The site on this bacterial STAS domain-containing protein poses a mixed chemical problem: greasy helical side chains lie right beside acidic and basic ones, so an antibody has to cover nonpolar surface while accommodating charge. The binding effects described here all come from predictions on computed structures, and nothing was measured.

Target: MITAKFENMGTYGIISVEGEVNILNNNEFKSIFNEAFNAGQYKIVVNFSKTTYIDSSAISVIISARNTIVSKNGVITFCNLPVTIEKVFGIIGFKGVVNFFKTIEEAVAFIESK

Starting Fv: VH: QVQLKESGPGLVAPSQSLSITCTVSGFSLSDDGVSWIRQPPGKGLEWLGVIDQFGSTEYNSAFLSRLSISKDNSKSQVFLKMNSLQTDDTAIYYCVRDSSEGMGVWGAGTTVTVSS VL: DVLMTQTPLSLPVSLGDQASISCRSSQSLVYMLGITLLEWYLQKPGQSPQLLIYKVSNRASGVPDRFSGSGSGTDFTLKINRVEAEDLGLYYCFQSASETYTFGGGTKLEIK

Predicted complex (target, then binder):
Amino acid sequence: MITAKFENMGTYGIISVEGEVNILNNNEFKSIFNEAFNAGQYKIVVNFSKTTYIDSSAISVIISARNTIVSKNGVITFCNLPVTIEKVFGIIGFKGVVNFFKTIEEAVAFIESK
Amino acid sequence: QVQLKESGPGLVAPSQSLSITCTVSGFSLSDDGVSWIRQPPGKGLEWLGVIDQFGSTEYNSAFLSRLSISKDNSKSQVFLKMNSLQTDDTAIYYCVRDSSEGMGVWGAGTTVTVSS
Amino acid sequence: DVLMTQTPLSLPVSLGDQASISCRSSQSLVYMLGITLLEWYLQKPGQSPQLLIYKVSNRASGVPDRFSGSGSGTDFTLKINRVEAEDLGLYYCFQSASETYTFGGGTKLEIK
């Protein structure tokens, strides 16, 4: 099973992802974003520090979540990308589409400046 | 023009530590990673590790206990530190821009000799 | 770690010949999203290595079209259609699909 959780910090939310995100569990990944949206939170930091694998279904969930967030004038940021995930995002050109930071602290600082 | 330049000690005694500085120009360390690679005399290439644009690292498992890579984006510098050097650590050490399209730009390398 | 086996170790040629270098990996080099992370490098005498091919078959900027890469999974080939004097040197395959990135042992392309 994927381990993912949403924590609402008030002015922003944190989604933490652990393990593999693939076609077998992408509904669980999608449901964590929906949990944040149901709480009315559209300023979101996604922490990838323990994410080991992603596939095209995971990318589709991220793009869909980003589109929803942007439509609500929100902000989505990503942080703590392992080398393996950063490499994938570089290869597919994803770094030009969304904001990435080394640490949660940097990602939160960006969100709070908006 | 993208460039990388290694600066190292040249000669190091056995059991001591190696420190090499890679100074980059023509690209930002916040946009691309840097790999370290060495080549012992008359031998092939050996990848040591990488530091990505976010500062995350991966190391060759054979060096994990004695190797560290760090950087200072504001100084455009990447640092290699290797502990417990032995004579078979004698090599040319390269720093290399590591991007999604491969290792396209290499430094000229710096020779490190480990000898008593 | 992924073992990269190159054959031949030495490849003597005449200028204008076609040359073919093989690289076999001990496990699949297919990475996330189906991307295969296999590269080829040339080290000319007295120089730093230079990138020729990335992702199996993509030529790096400035690399002549006489160089081509092919293969999949664990078996890969670099082909040089008409060898020129500037092509002589050591060729390395390289994988970055695993935690420890590894080079092949090298193939020396040299004049007969």

Numbering is sequential along each chain. Initially, VH CDR-H2 met target Val83, Glu86, Lys95 and Phe100, VL CDR-L1 covered the patch around target Val88, and VL CDR-L3 hydrogen-bonded to target Lys87. Each round mutated the parent, meaning the best design so far.

## Round 1: VH S100L, VL L37G

VH S100L with VL L37G was predicted to destabilize the complex severely. VH Ser100 in CDR-H3 had rested against target Ile91, and VL Leu37 in CDR-L1 against target Lys87. The mutant could not be placed with confidence, so its contacts are unknown, and crowding by leucine or a gap left by glycine are only guesses.

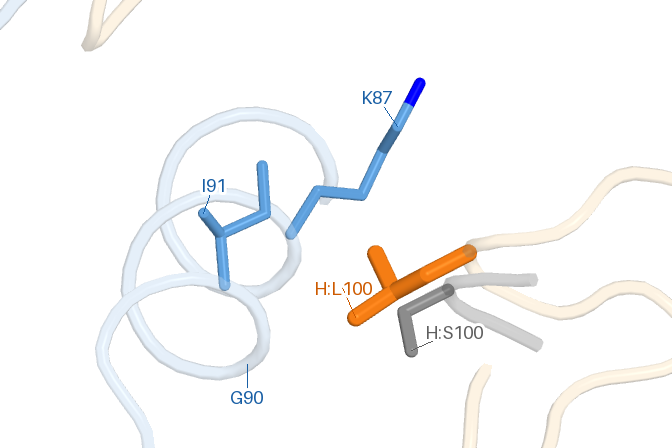
VH S100L near target Lys87, Gly90 and Ile91, with the old side chain gray, the new one orange and target residues blue. Each close-up shows one of several predicted models, with close polar atoms joined by dashes; a bond that most other predictions lack is treated as absent in the text.

## Round 2: VH D52L

With VH D52L, predicted affinity rose sharply. This CDR-H2 aspartate had held its negative charge close to target Glu86. Leucine lay against both Glu86 and Lys87, probably relieving the repulsion while covering their aliphatic stems. Nearby, VH Gln53 let go of target Lys95 and hydrogen-bonded to the Glu86 backbone. This became the parent.

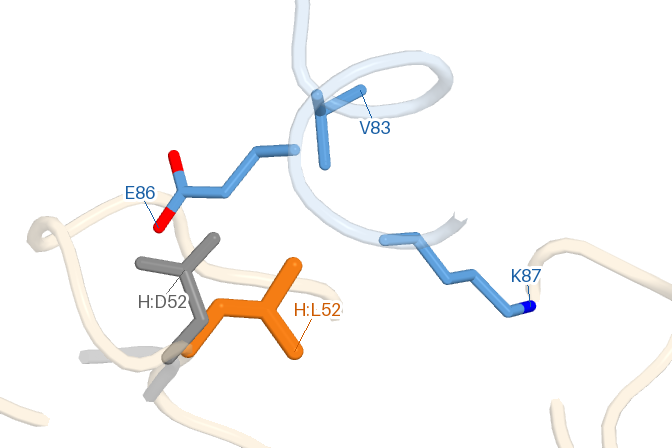
VH D52L with target Val83, Glu86 and Lys87, the old binder overlaid on the new pose.

## Round 3: VH E58L, VL A60F

The modelled interface improved with VH E58L plus VL A60F. In CDR-H2, leucine gave up the glutamate's salt bridge to target Lys87 but stayed against Val83, plausibly a better match for that nonpolar neighbor. VL position 60 in CDR-L2 had no persistent target contact before or after. Their contributions could not be separated, and both were carried forward.

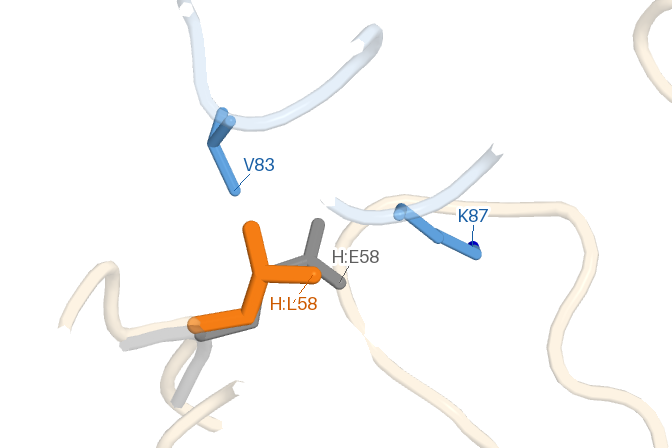
VH E58L beside target Val83 and Lys87.

## Round 4: VH F54L

VH F54L was predicted to be beneficial. The CDR-H2 phenylalanine had touched target Glu86 and Phe100. Leucine kept those contacts and the backbone hydrogen bond to Glu86, and also reached Leu81, Phe101 and Lys102. The smaller, branched side chain apparently nestled where a rigid ring could not. It joined the parent.

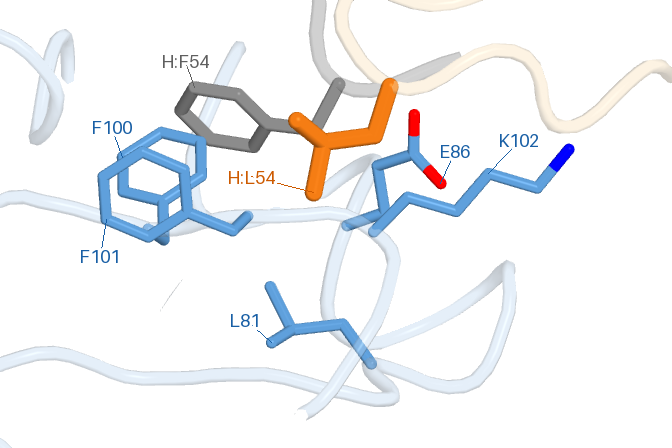
VH F54L among target Leu81, Glu86, Phe100, Phe101 and Lys102.

## Round 5: VH L52D, VL L33I

Computed binding went down steeply with VH L52D and VL L33I. Aspartate again put like charge beside target Glu86 and lost the Lys87 contact. In CDR-L1, isoleucine kept target Asp55 and Val88 but missed Ile59 and Ile92, which leucine had reached. Round 2 implicates the aspartate, though both mutations may have cost something.

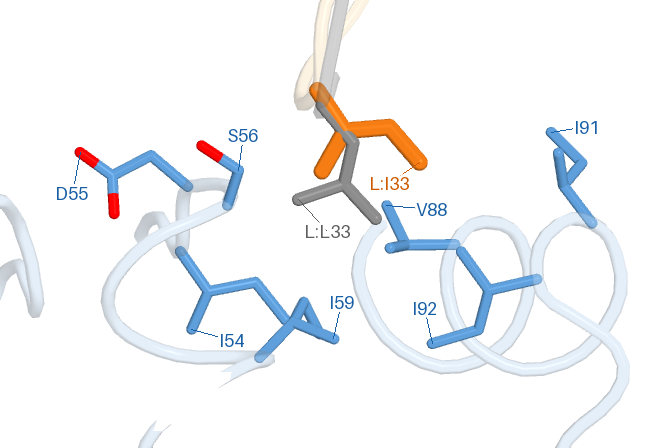
VL L33I facing target Asp55, Ile59, Val88 and Ile92.

## Round 6: VH L52I, VH L58V

The pair VH L52I and L58V was predicted to be deleterious. Isoleucine added target Val83 to the contacts with Glu86 and Lys87, and valine still touched Val83. However, VH Gly55 lost its backbone hydrogen bond to Glu86, and the bonds to target Lys95 were reshuffled. Branching so near the backbone may have shifted the loop.

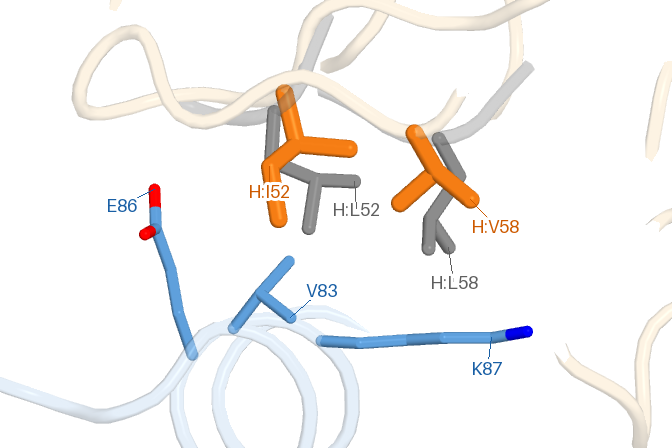
VH L52I and L58V against target Val83, Glu86 and Lys87.

## Round 7: VH L58A, VH S100V

Combining VH L58A and S100V made the modelled interface deteriorate badly. Alanine no longer held target Val83, while valine touched Ile91 just as serine had. The salt bridge from VH Asp32 to target Lys95 also disappeared. Lost coverage of Val83 is a reasonable explanation, but the valine may share the blame.

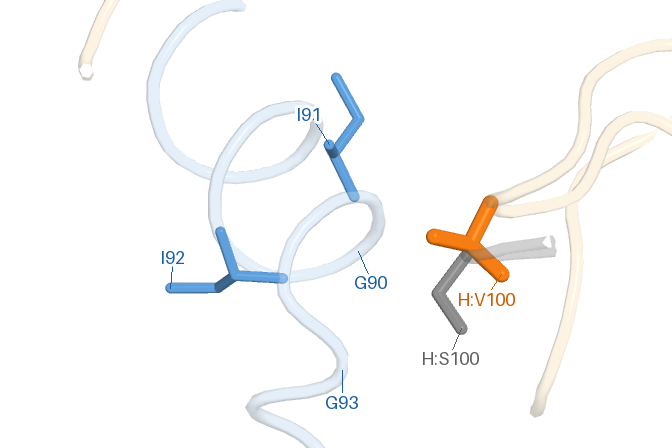
VH S100V near target Gly90, Ile91, Ile92 and Gly93.

## Round 8: VH L58H

Predicted affinity fell with VH L58H alone. Leucine had leaned on target Val83, whereas the more polar histidine found no lasting partner. This suggests that covering Val83 matters in its own right.

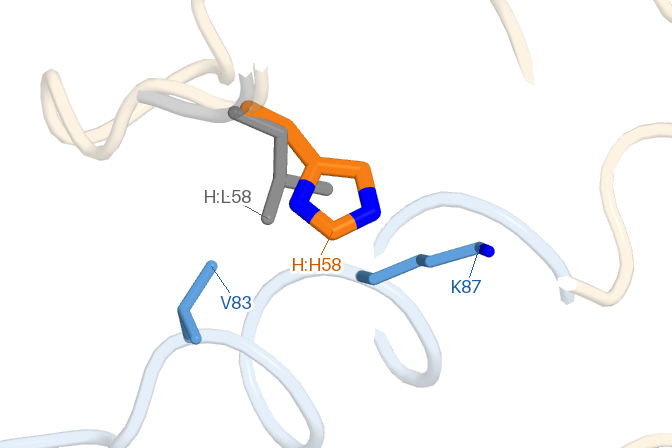
VH L58H beside target Val83 and Lys87.

## Round 9: VH L58M, VL S96T

VH L58M together with VL S96T was predicted to be roughly neutral. Methionine preserved the contact with target Val83. In CDR-L3, threonine kept the hydrogen bond to target Lys87, understandably, since it came from the backbone. Both looked tolerated, unless their effects cancelled, and the parent was retained.

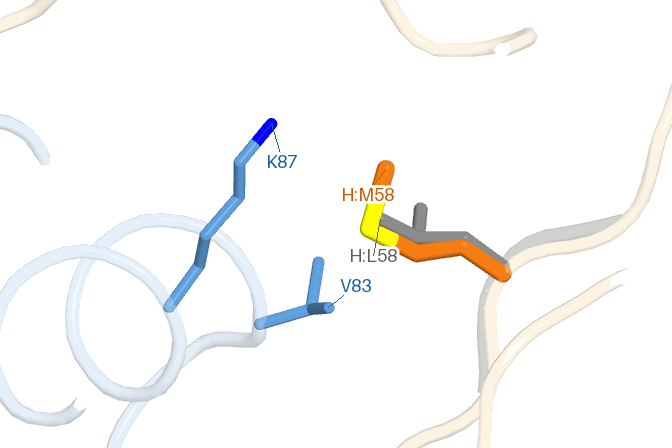
VH L58M next to target Val83 and Lys87.

## Round 10: VH L52Y, VH L54F

Introducing VH L52Y and L54F was predicted to destabilize the complex strongly. Tyrosine added target Val83 to its neighbors, but phenylalanine lost Leu81, Phe101 and Lys102. VH Gln53 also lost its hold on the target's Glu86 backbone and Phe100. Two rings were perhaps too bulky for this loop to seat well.

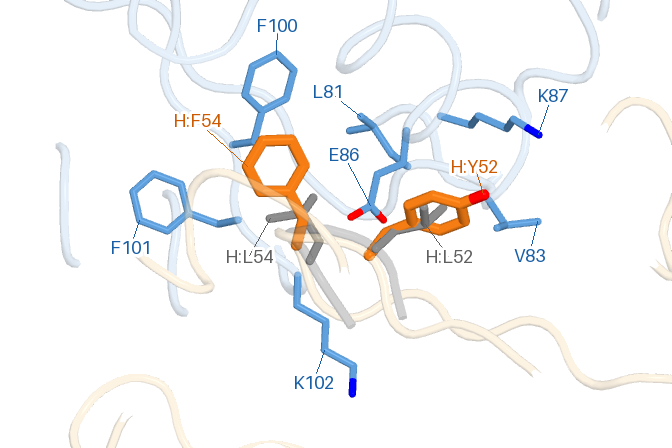
VH L52Y and L54F with target Leu81, Val83, Glu86, Lys87, Phe100, Phe101 and Lys102.

## Round 11: VH L54D, VL L33F

VH L54D with VL L33F sent computed binding far down. Aspartate surrendered the packing around target Phe100 and brought negative charge close to Glu86. The VL phenylalanine kept all of leucine's partners and added target Ile54 and Ser56. The acid is the likelier culprit, although the ring was never tested alone.

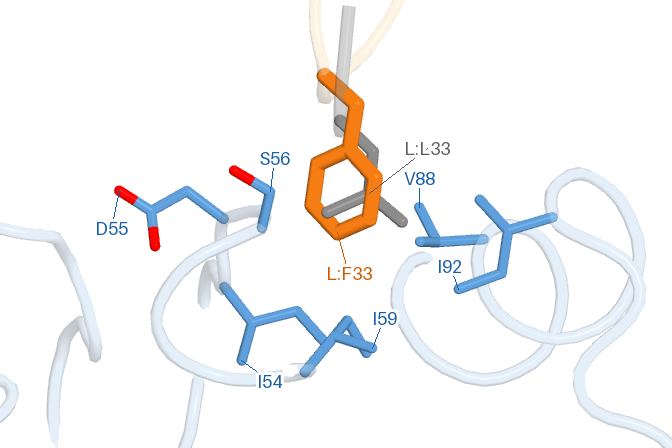
VL L33F among target Ile54, Asp55, Ser56, Ile59, Val88 and Ile92.

## Round 12: VH L52Y

On its own, VH L52Y was predicted to be deleterious. Tyrosine touched target Val83 as well as Glu86 and Lys87, yet VH Asp31 and Asp32 lost their bonds to target Lys95, and VH Gln53 its bond to the Glu86 backbone. The extra bulk seemingly came at the expense of neighboring polar interactions.

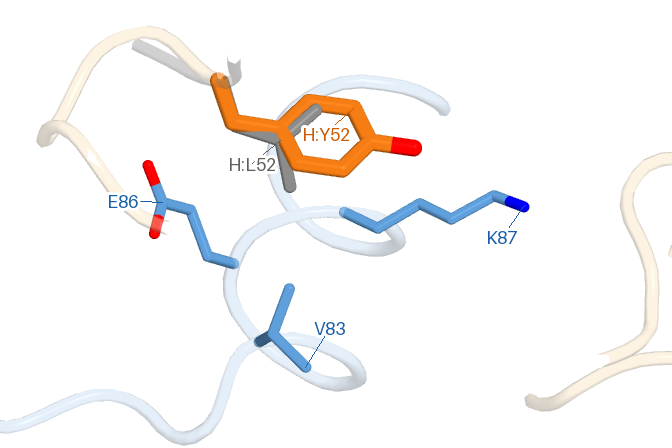
VH L52Y against target Val83, Glu86 and Lys87.

## Round 13: VH L54F, VL S98N

The modelled interface deteriorated markedly with VH L54F and VL S98N. Phenylalanine retained target Leu81 this time but again missed Phe101 and Lys102. VL position 98 in CDR-L3 only grazed target Lys87 with either side chain. The direction agrees with round 4, though the contacts hardly explain the size of the drop.

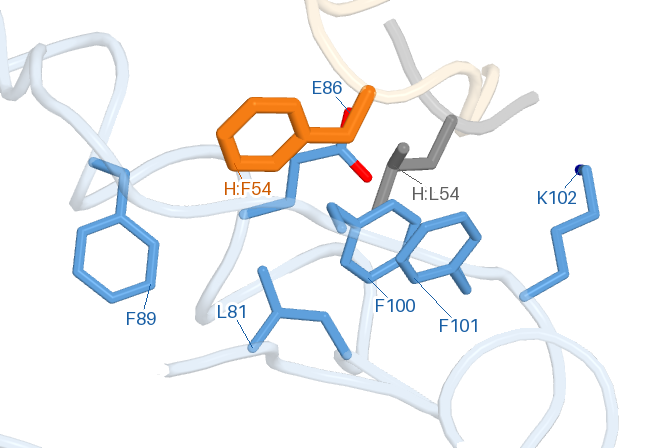
VH L54F near target Leu81, Glu86, Phe100, Phe101 and Lys102.

## Round 14: VH L54M

VH L54M lowered predicted affinity. Methionine kept target Glu86, Phe100 and Phe101 but lost Leu81 and Lys102, and VH Gln53 slipped off Phe100. Being nonpolar was apparently not enough here, and leucine's forked shape probably mattered too.

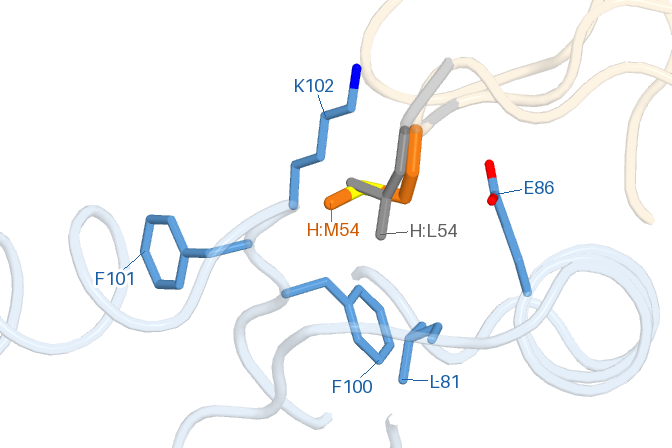
VH L54M among target Leu81, Glu86, Phe100, Phe101 and Lys102.

## What the predictions favor

The best design came from round 4 and carried VH D52L, F54L and E58L plus VL A60F. Its modelled interface was confident, and its predicted binding far exceeded that of the starting Fv.

Final Fv: VH: QVQLKESGPGLVAPSQSLSITCTVSGFSLSDDGVSWIRQPPGKGLEWLGVILQLGSTLYNSAFLSRLSISKDNSKSQVFLKMNSLQTDDTAIYYCVRDSSEGMGVWGAGTTVTVSS VL: DVLMTQTPLSLPVSLGDQASISCRSSQSLVYMLGITLLEWYLQKPGQSPQLLIYKVSNRFSGVPDRFSGSGSGTDFTLKINRVEAEDLGLYYCFQSASETYTFGGGTKLEIK

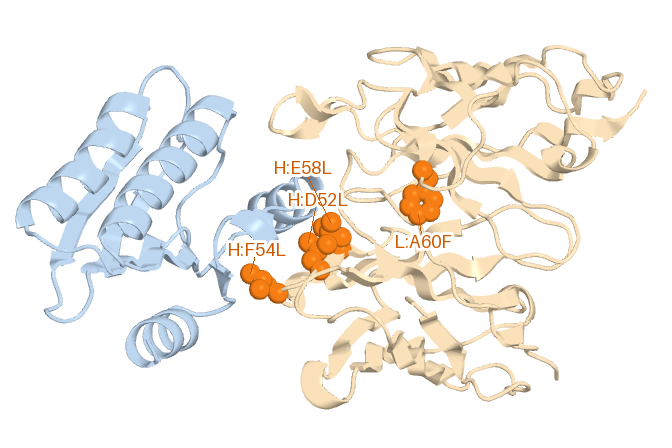
The final complex, with the target pale blue, the binder pale orange and the mutated side chains as orange spheres.

The predictions favor medium-sized aliphatic side chains along CDR-H2: leucine at VH 52 against target Glu86 and Lys87, leucine at VH 54 between target Leu81 and Phe100 to Lys102, and leucine or perhaps methionine at VH 58 over target Val83. VL Met32 and Leu33 covered the nonpolar patch around target Val88, though their best identities remain unsettled.

Around this packing, the favored design kept hydrogen bonds from CDR-H2 to target Glu86 and from CDR-L3 to Lys87, with VH Asp32 paired to target Lys95. The models argue against acids beside Glu86, aromatic rings at VH 52 or 54, and side chains at VH 58 that leave Val83 uncovered. Enlarging VH Ser100 also looked risky, but was only tried alongside other mutations.